The starting design is a 90-residue minibinder aimed at a dynein light chain from the fern family Pteridaceae.

Target sequence: MSVEAKAMIQETDMPVAMQRHAIRSAAHALDIHDFRNCQKIAQSMKQEFDRWYGGGWQCIVGTNFGSFLTHSHGAFIYFSIEKLAFLLFKGIPASCGYGLLVDMDFLWIWTCVSEMISAFGLSR

Starting design: QATITITKPPGSNTIIITIRDPRGNTTVIIIPLDDGEIEGYVTTDSDDENVLVSKVTEDSDSVFVLKKFKEILESFGLDLDELLKLVEKQ

A model of the two together, with the target as the first chain:
Amino acid sequence: MSVEAKAMIQETDMPVAMQRHAIRSAAHALDIHDFRNCQKIAQSMKQEFDRWYGGGWQCIVGTNFGSFLTHSHGAFIYFSIEKLAFLLFKGIPASCGYGLLVDMDFLWIWTCVSEMISAFGLSR
Amino acid sequence: QATITITKPPGSNTIIITIRDPRGNTTVIIIPLDDGEIEGYVTTDSDDENVLVSKVTEDSDSVFVLKKFKEILESFGLDLDELLKLVEKQ
């Protein structure tokens, strides 16, 4: 089975053609680089998307990570190929390596989630 | 007015919280559910500093925020499957 056929999309708002492009870019990077070299894989995907879709793309590749990001409309995909997770987006980088730049409305997000829980009766 | 969705994708052990502003930007929070060591490598715009996070520690602001958010969900006794069902009923 090809690497592309093993891809599992977890979440995205990209158009389908762009989703296919992201998966092909990951598969190509895996062919060129050692699969353990997540740094070069991520950089390869960022460079490809910066070239095709304009600057401002970021990519995270790894086996276990979280993130907190804000992205442009239609410019987000989170997918996996076997044990590797791939996060590719255009927008403000948030949660990895530099600490969180919490000038975002995190307290607003916190409040909204708490209000949603109350509104749906989940306070049990 | 923004919308909030919470999902647990079947292909990963994560919770994804998406906050959509109809005027443009979407915020995504991905919370890993594994207790294992965090490993992720992020790109930067600086060619001089291919600064990639090999590990995210509990002392970083992003780890603290995600950990605290997870603690709040647990303090409400939330079942991950139940939360996903509520999101899907939107």

The structures and binding effects described here are all computed, and only experiments could confirm them.

The binder attaches through two strands. Its third strand forms backbone hydrogen bonds with target Ser67, Leu69 and His71, while its fourth, with the adjoining loop, pairs with target Cys59, Val61, Thr63 and Asn64. Its first helix rests against target Phe68, Trp110, Val113 and Ile117.

The first variant, Ile29→Pro, is predicted to bind far more loosely than the start. Ile29 lies in the third strand against target Phe68; with proline there, no reliable bound arrangement emerges. Proline lacks an amide hydrogen and restricts the backbone, so it probably distorts this pairing strand.

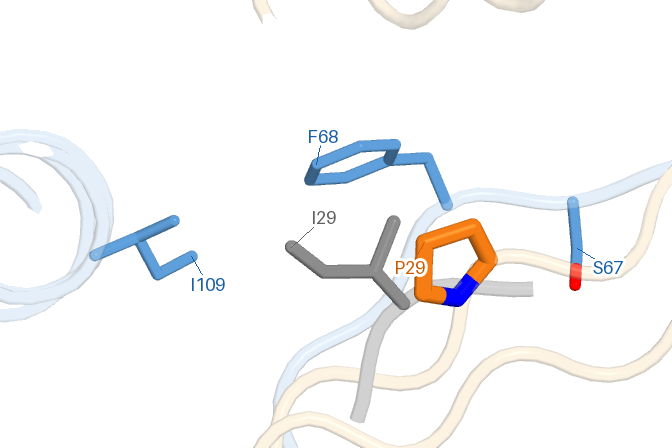
Ile29→Pro beside target Ser67, Phe68 and Ile109, with the old side chain gray, the new one orange and target residues blue. Dashes in these pictures mark polar contacts in a single prediction; the discussion ignores those that don't recur across predictions.

With Thr43→Glu, predicted affinity holds steady. In the fourth strand, threonine hydrogen-bonds to target Gln58, whereas glutamate reaches target Gln39. Both touch target Ala42, Gln43 and Lys46 and pair with the Cys59 backbone, so the exchange seems roughly even.

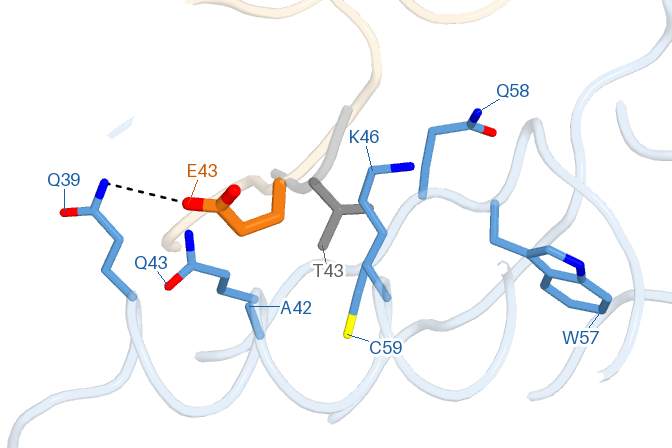
Thr43→Glu among target Gln39, Lys46, Gln58 and Cys59.

Predicted binding goes up with Ser75→Gln. This first-helix serine has no lasting target contact, and glutamine only grazes target Ile117. The gain may instead reflect a shift that brings binder Ile72 and Phe76 onto target Phe68. This variant becomes the current lead.

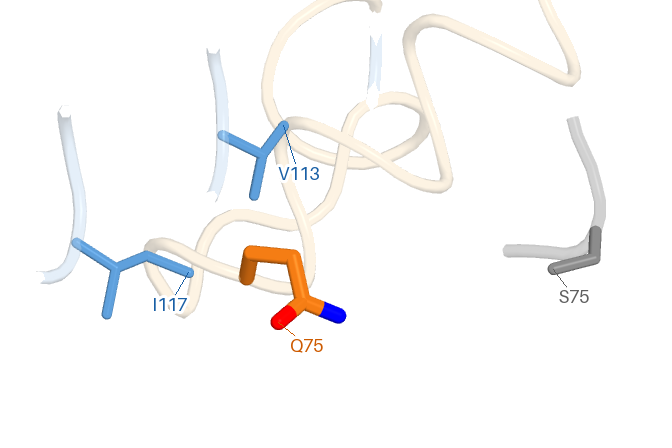
Ser75→Gln near target Val113 and Ile117, with the old binder overlaid on the new pose.

The modeled complex suggests that Asp48→Gly leaves binding about the same. Neither residue makes steady contact with the target from this loop.

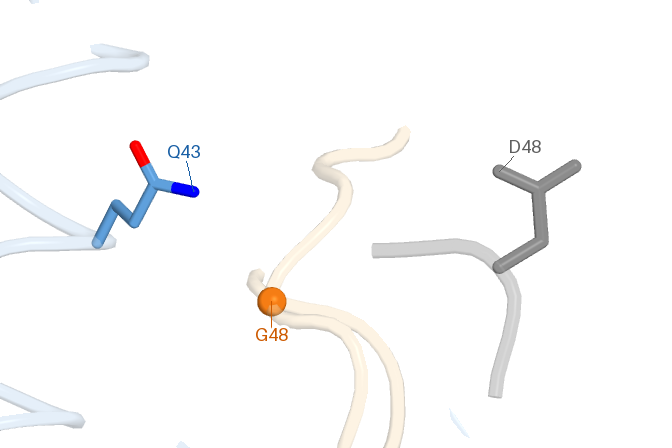
Asp48→Gly near target Gln43, with the old binder overlaid on the new pose.

Next is Tyr41→Glu, predicted to bind far more loosely than the current lead. The fourth-strand tyrosine lies against target Cys38 and Gln39 and pairs with the Val61 backbone. Glutamate merely brushes Cys38, and binder Thr43 also loses hydrogen bonds as the binder moves. A flexible, charged side chain seems a poor substitute for the ring's broad surface.

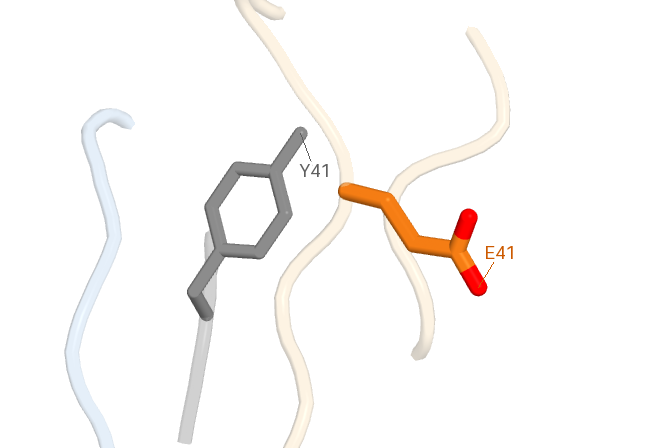
Tyr41→Glu, with the old binder overlaid on the new pose and no target residue close enough to draw.

With Asp21→Glu, computed affinity hardly moves. The second-strand aspartate only skims target Ala119, and glutamate has no stable contact, so little appears to be at stake.

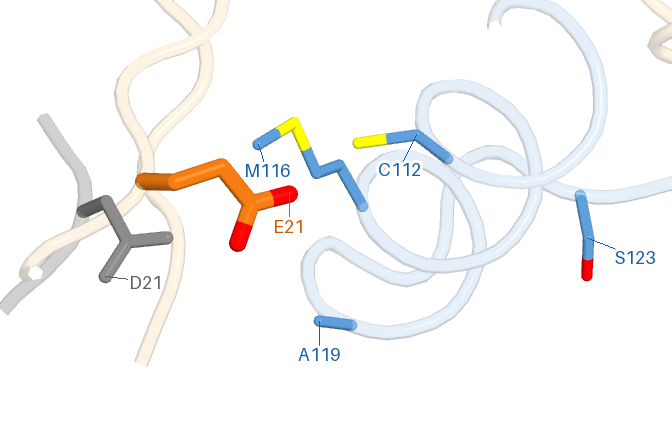
Asp21→Glu near target Met116 and Ala119.

Predicted binding stays put with Ser60→Glu. This loop position trades a faint contact with target Asp103 for an equally faint one with target Ala119.

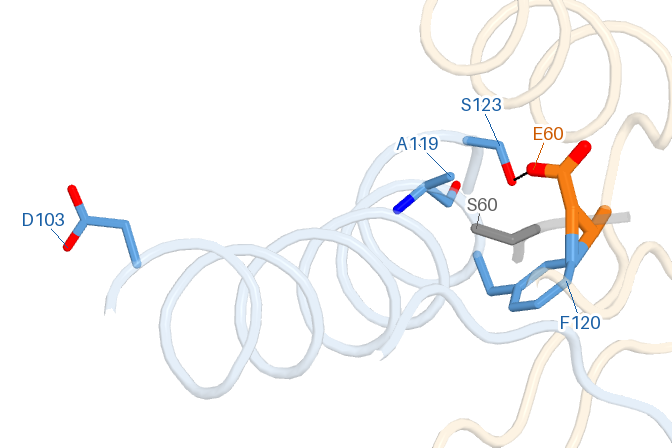
Ser60→Glu near target Asp103, Ala119 and Phe120.

In the model, Phe69→Leu loosens binding. From the first helix, phenylalanine reaches target Gly66, Ser67 and Leu101. Leucine holds none of these, and binder Ile72 and Phe76 leave target Phe68. Being hydrophobic is apparently not enough without the ring's reach.

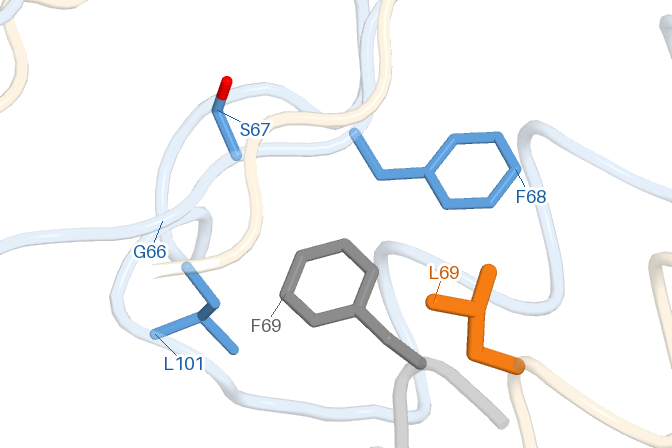
Phe69→Leu beside target Gly66, Ser67, Phe68 and Leu101.

The Thr43→Ala variant is a tighter predicted binder than the current lead. Alanine gives up threonine's side-chain hydrogen bonds but keeps the backbone pairing with target Cys59 and the packing against Ala42 and Lys46. Binder Thr44 now meets target Gln58, suggesting that a small side chain lets the strand settle differently. The change joins Ser75→Gln in the current lead.

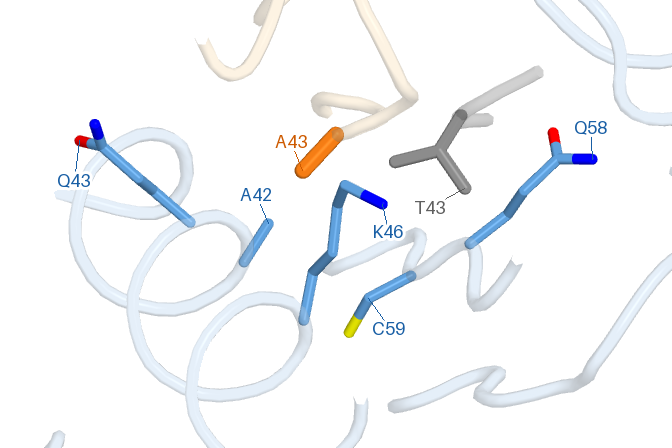
Thr43→Ala among target Ala42, Lys46, Gln58 and Cys59.

With Tyr41→Glu introduced into this new lead, predicted affinity falls. This time glutamate retains tyrosine's contacts with target Cys38, Gln39 and Val61, though binder Val51 leaves target Lys46 and Gln47. Touching the same residues does not seem to replace an aromatic ring.

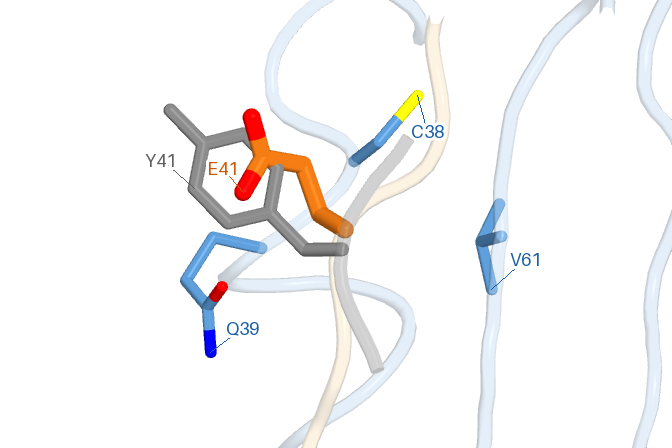
Tyr41→Glu beside target Cys38, Gln39 and Val61.

Computed binding is essentially unchanged by Thr14→Asn. In the second strand, a glancing contact with target Tyr78 becomes a hydrogen bond. Bonds to target Gln10 and Thr63 disappear elsewhere, perhaps cancelling any benefit.

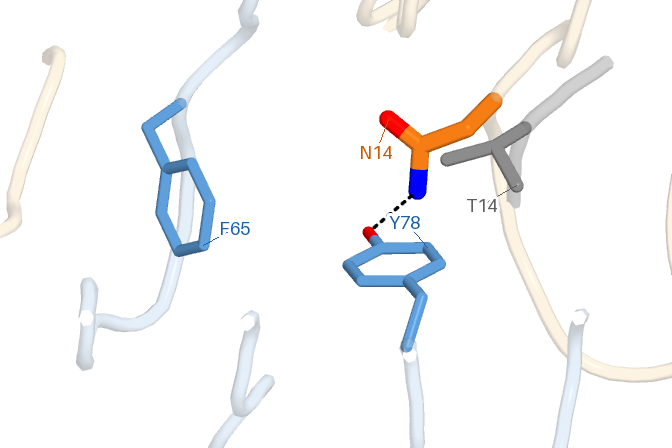
Thr14→Asn near target Phe65 and Tyr78.

The model suggests that Ser12→Asp makes little difference to binding. The loop serine lightly touches target Gln10 and Tyr78, while aspartate rests against Tyr78 and hydrogen-bonds to it. Such a bond may do little more than replace one to water.

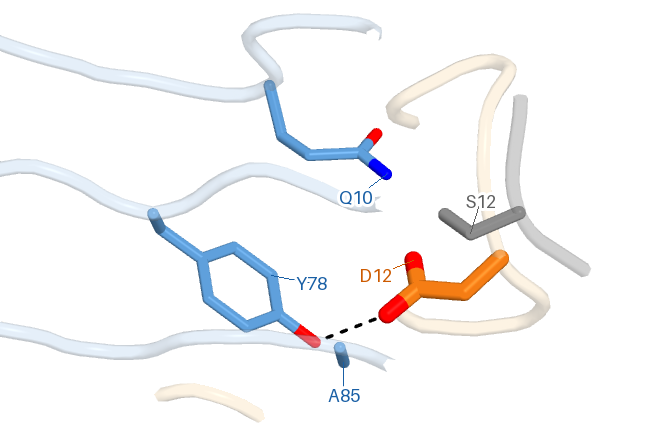
Ser12→Asp near target Gln10 and Tyr78.

The Gly11→Thr variant is predicted to bind about as tightly as the current lead. Glycine's backbone hydrogen bonds to target Gln10 and Ser80 give way to a threonine bond with Gln10 and packing against target Met8, apparently an even trade for this loop.

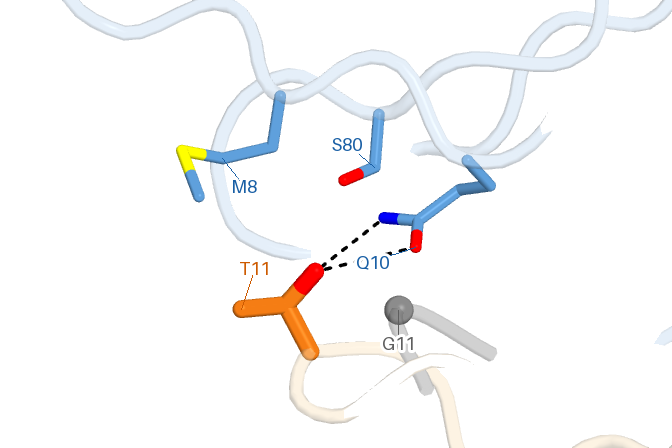
Gly11→Thr beside target Met8, Gln10 and Ser80.

With Ile19→Gln, modeled affinity stays level. The second-strand isoleucine has no steady target contact, whereas glutamine lies against target Trp108 and hydrogen-bonds to it. Nearby binder residues also meet Trp108, and the contacts do not explain why no gain follows.

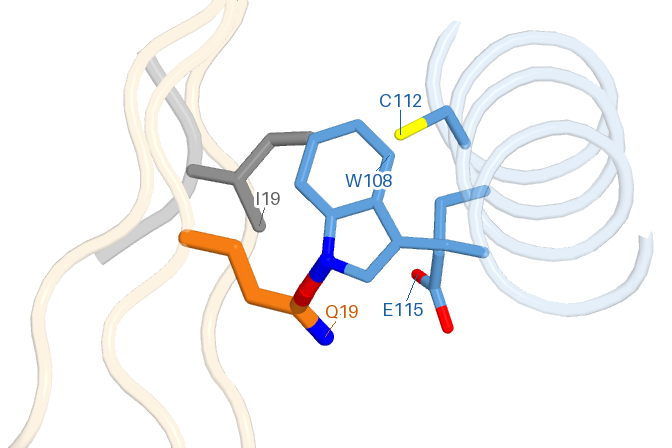
Ile19→Gln near target Trp108, Cys112 and Glu115.

Predicted binding remains much the same with Ile38→Leu. This loop residue moves from target Phe65 to Asn64, while binder Val56 closes on Phe65, possibly compensating.

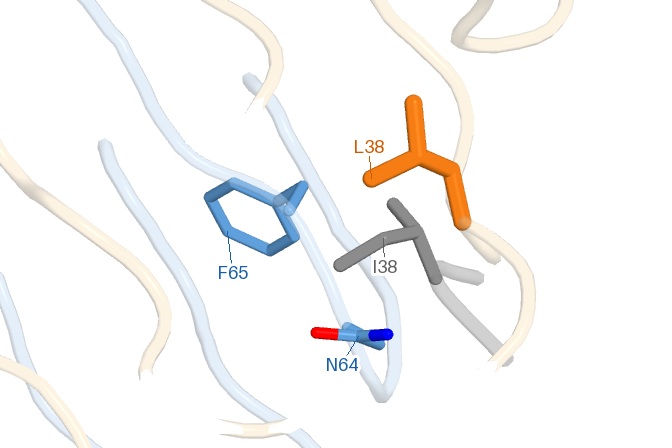
Ile38→Leu beside target Asn64 and Phe65.

The modeled complex indicates that Ala43→Asp greatly loosens binding. Aspartate keeps the backbone pairing with target Cys59 and touches Ala42 and Gln43, but both it and binder Val51 lose target Lys46. Since glutamate was tolerated in place of threonine, charge alone is an unlikely cause. The shorter aspartate may hold its charge too close to the packed strand.

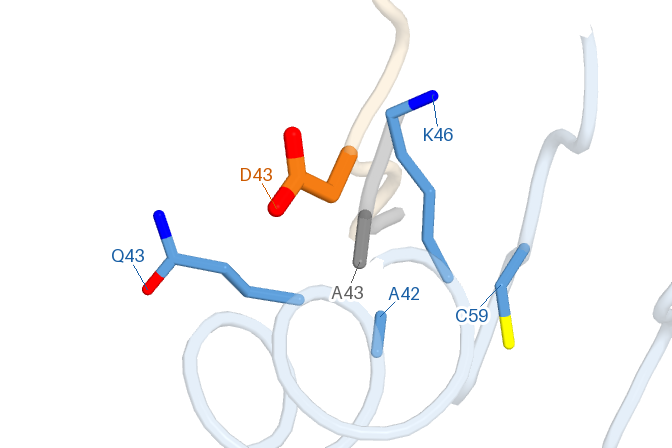
Ala43→Asp among target Ala42, Gln43, Lys46 and Cys59, with the old binder overlaid on the new pose.

Next comes Val56→Leu, a much tighter predicted binder than the current lead. From its loop, valine only grazes target Ile60 and Phe65, while the longer leucine packs against Phe65. Binder Val65 also gains target Phe68 and Ile109, and binder Ile4 gains target Phe120. Better filling of a hydrophobic gap plausibly drives the gain, and the change is carried forward.

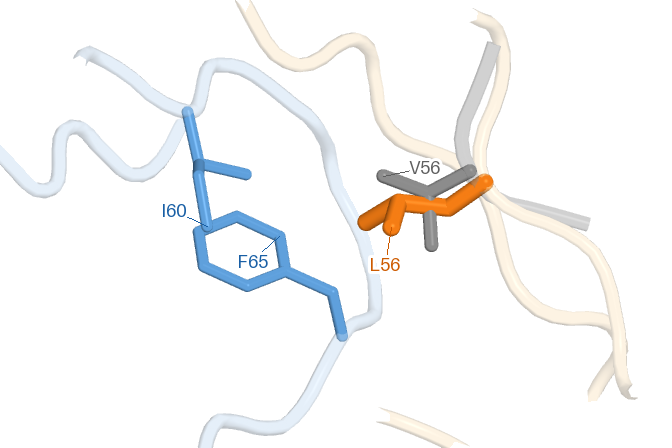
Val56→Leu beside target Ile60 and Phe65.

With Leu56→Phe, predicted affinity drops sharply. Phenylalanine contacts target Val102 instead of Phe65, and as the binder shifts, its Ile4 and Ile6 lose contacts along the target helix bearing Met116 and Phe120. The ring is probably too bulky or rigid for leucine's place.

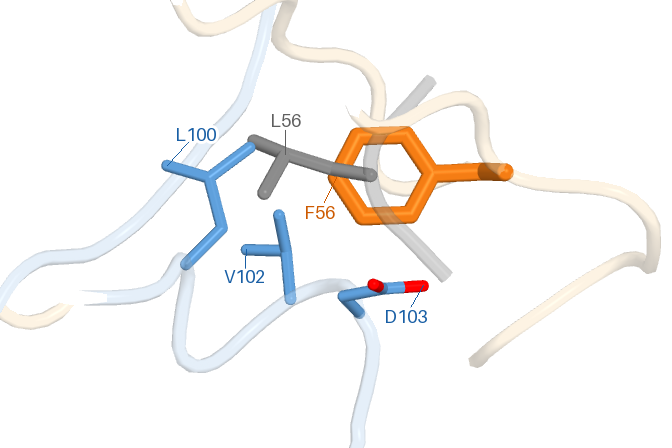
Leu56→Phe near target Leu100, Val102 and Asp103, with the old binder overlaid on the new pose.

Computed binding holds level with Glu39→Asp. Both residues pair the fourth strand with the backbone of target Thr63 and Asn64. Aspartate adds hydrogen bonds to Thr63, but the shared backbone pairing seems to matter more.

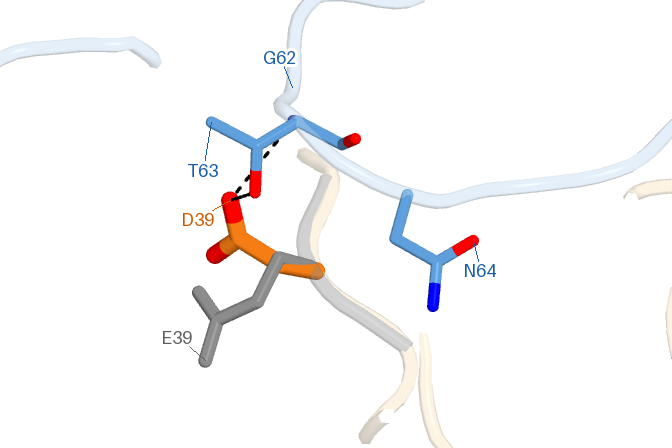
Glu39→Asp beside target Gly62, Thr63 and Asn64.

The best design overall combines Thr43→Ala, Val56→Leu and Ser75→Gln, and is predicted to bind far more tightly than the start, with a confidently modeled interface.

Final design: QATITITKPPGSNTIIITIRDPRGNTTVIIIPLDDGEIEGYVATDSDDENVLVSKLTEDSDSVFVLKKFKEILEQFGLDLDELLKLVEKQ

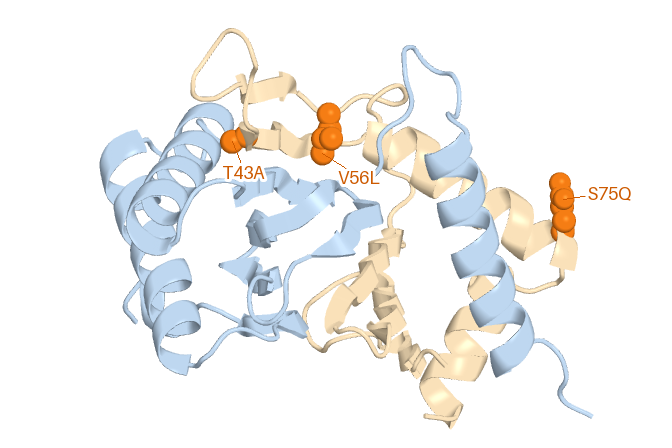
The final complex, with the target pale blue, the binder pale orange and the side chains that differ from the start as orange spheres.

For this target, the predictions favor two intact pairing strands: binder Thr26, Val28 and Ile30 along target His71, Leu69 and Ser67, and binder Glu39, Tyr41 and Ala43 along the stretch from target Asn64 to Cys59. Hydrophobic side chains complete the interface, with binder Ile29 on target Phe68, and binder Ile4, Phe69, Ile72 and Phe76 against the target helix that includes Trp110, Val113, Met116 and Ile117.

Among the residues tried, the models prefer aromatic rings at binder positions 41 and 69, a small alanine at 43, a mid-sized leucine at 56 to meet target Phe65, and glutamine at 75, whose benefit appears indirect. They disfavor proline at 29, glutamate at 41, aspartate at 43, phenylalanine at 56 and leucine at 69. Added side-chain hydrogen bonds bring little predicted benefit here, so what the computed results reward most is side chains sized to fit around undisturbed backbone pairing.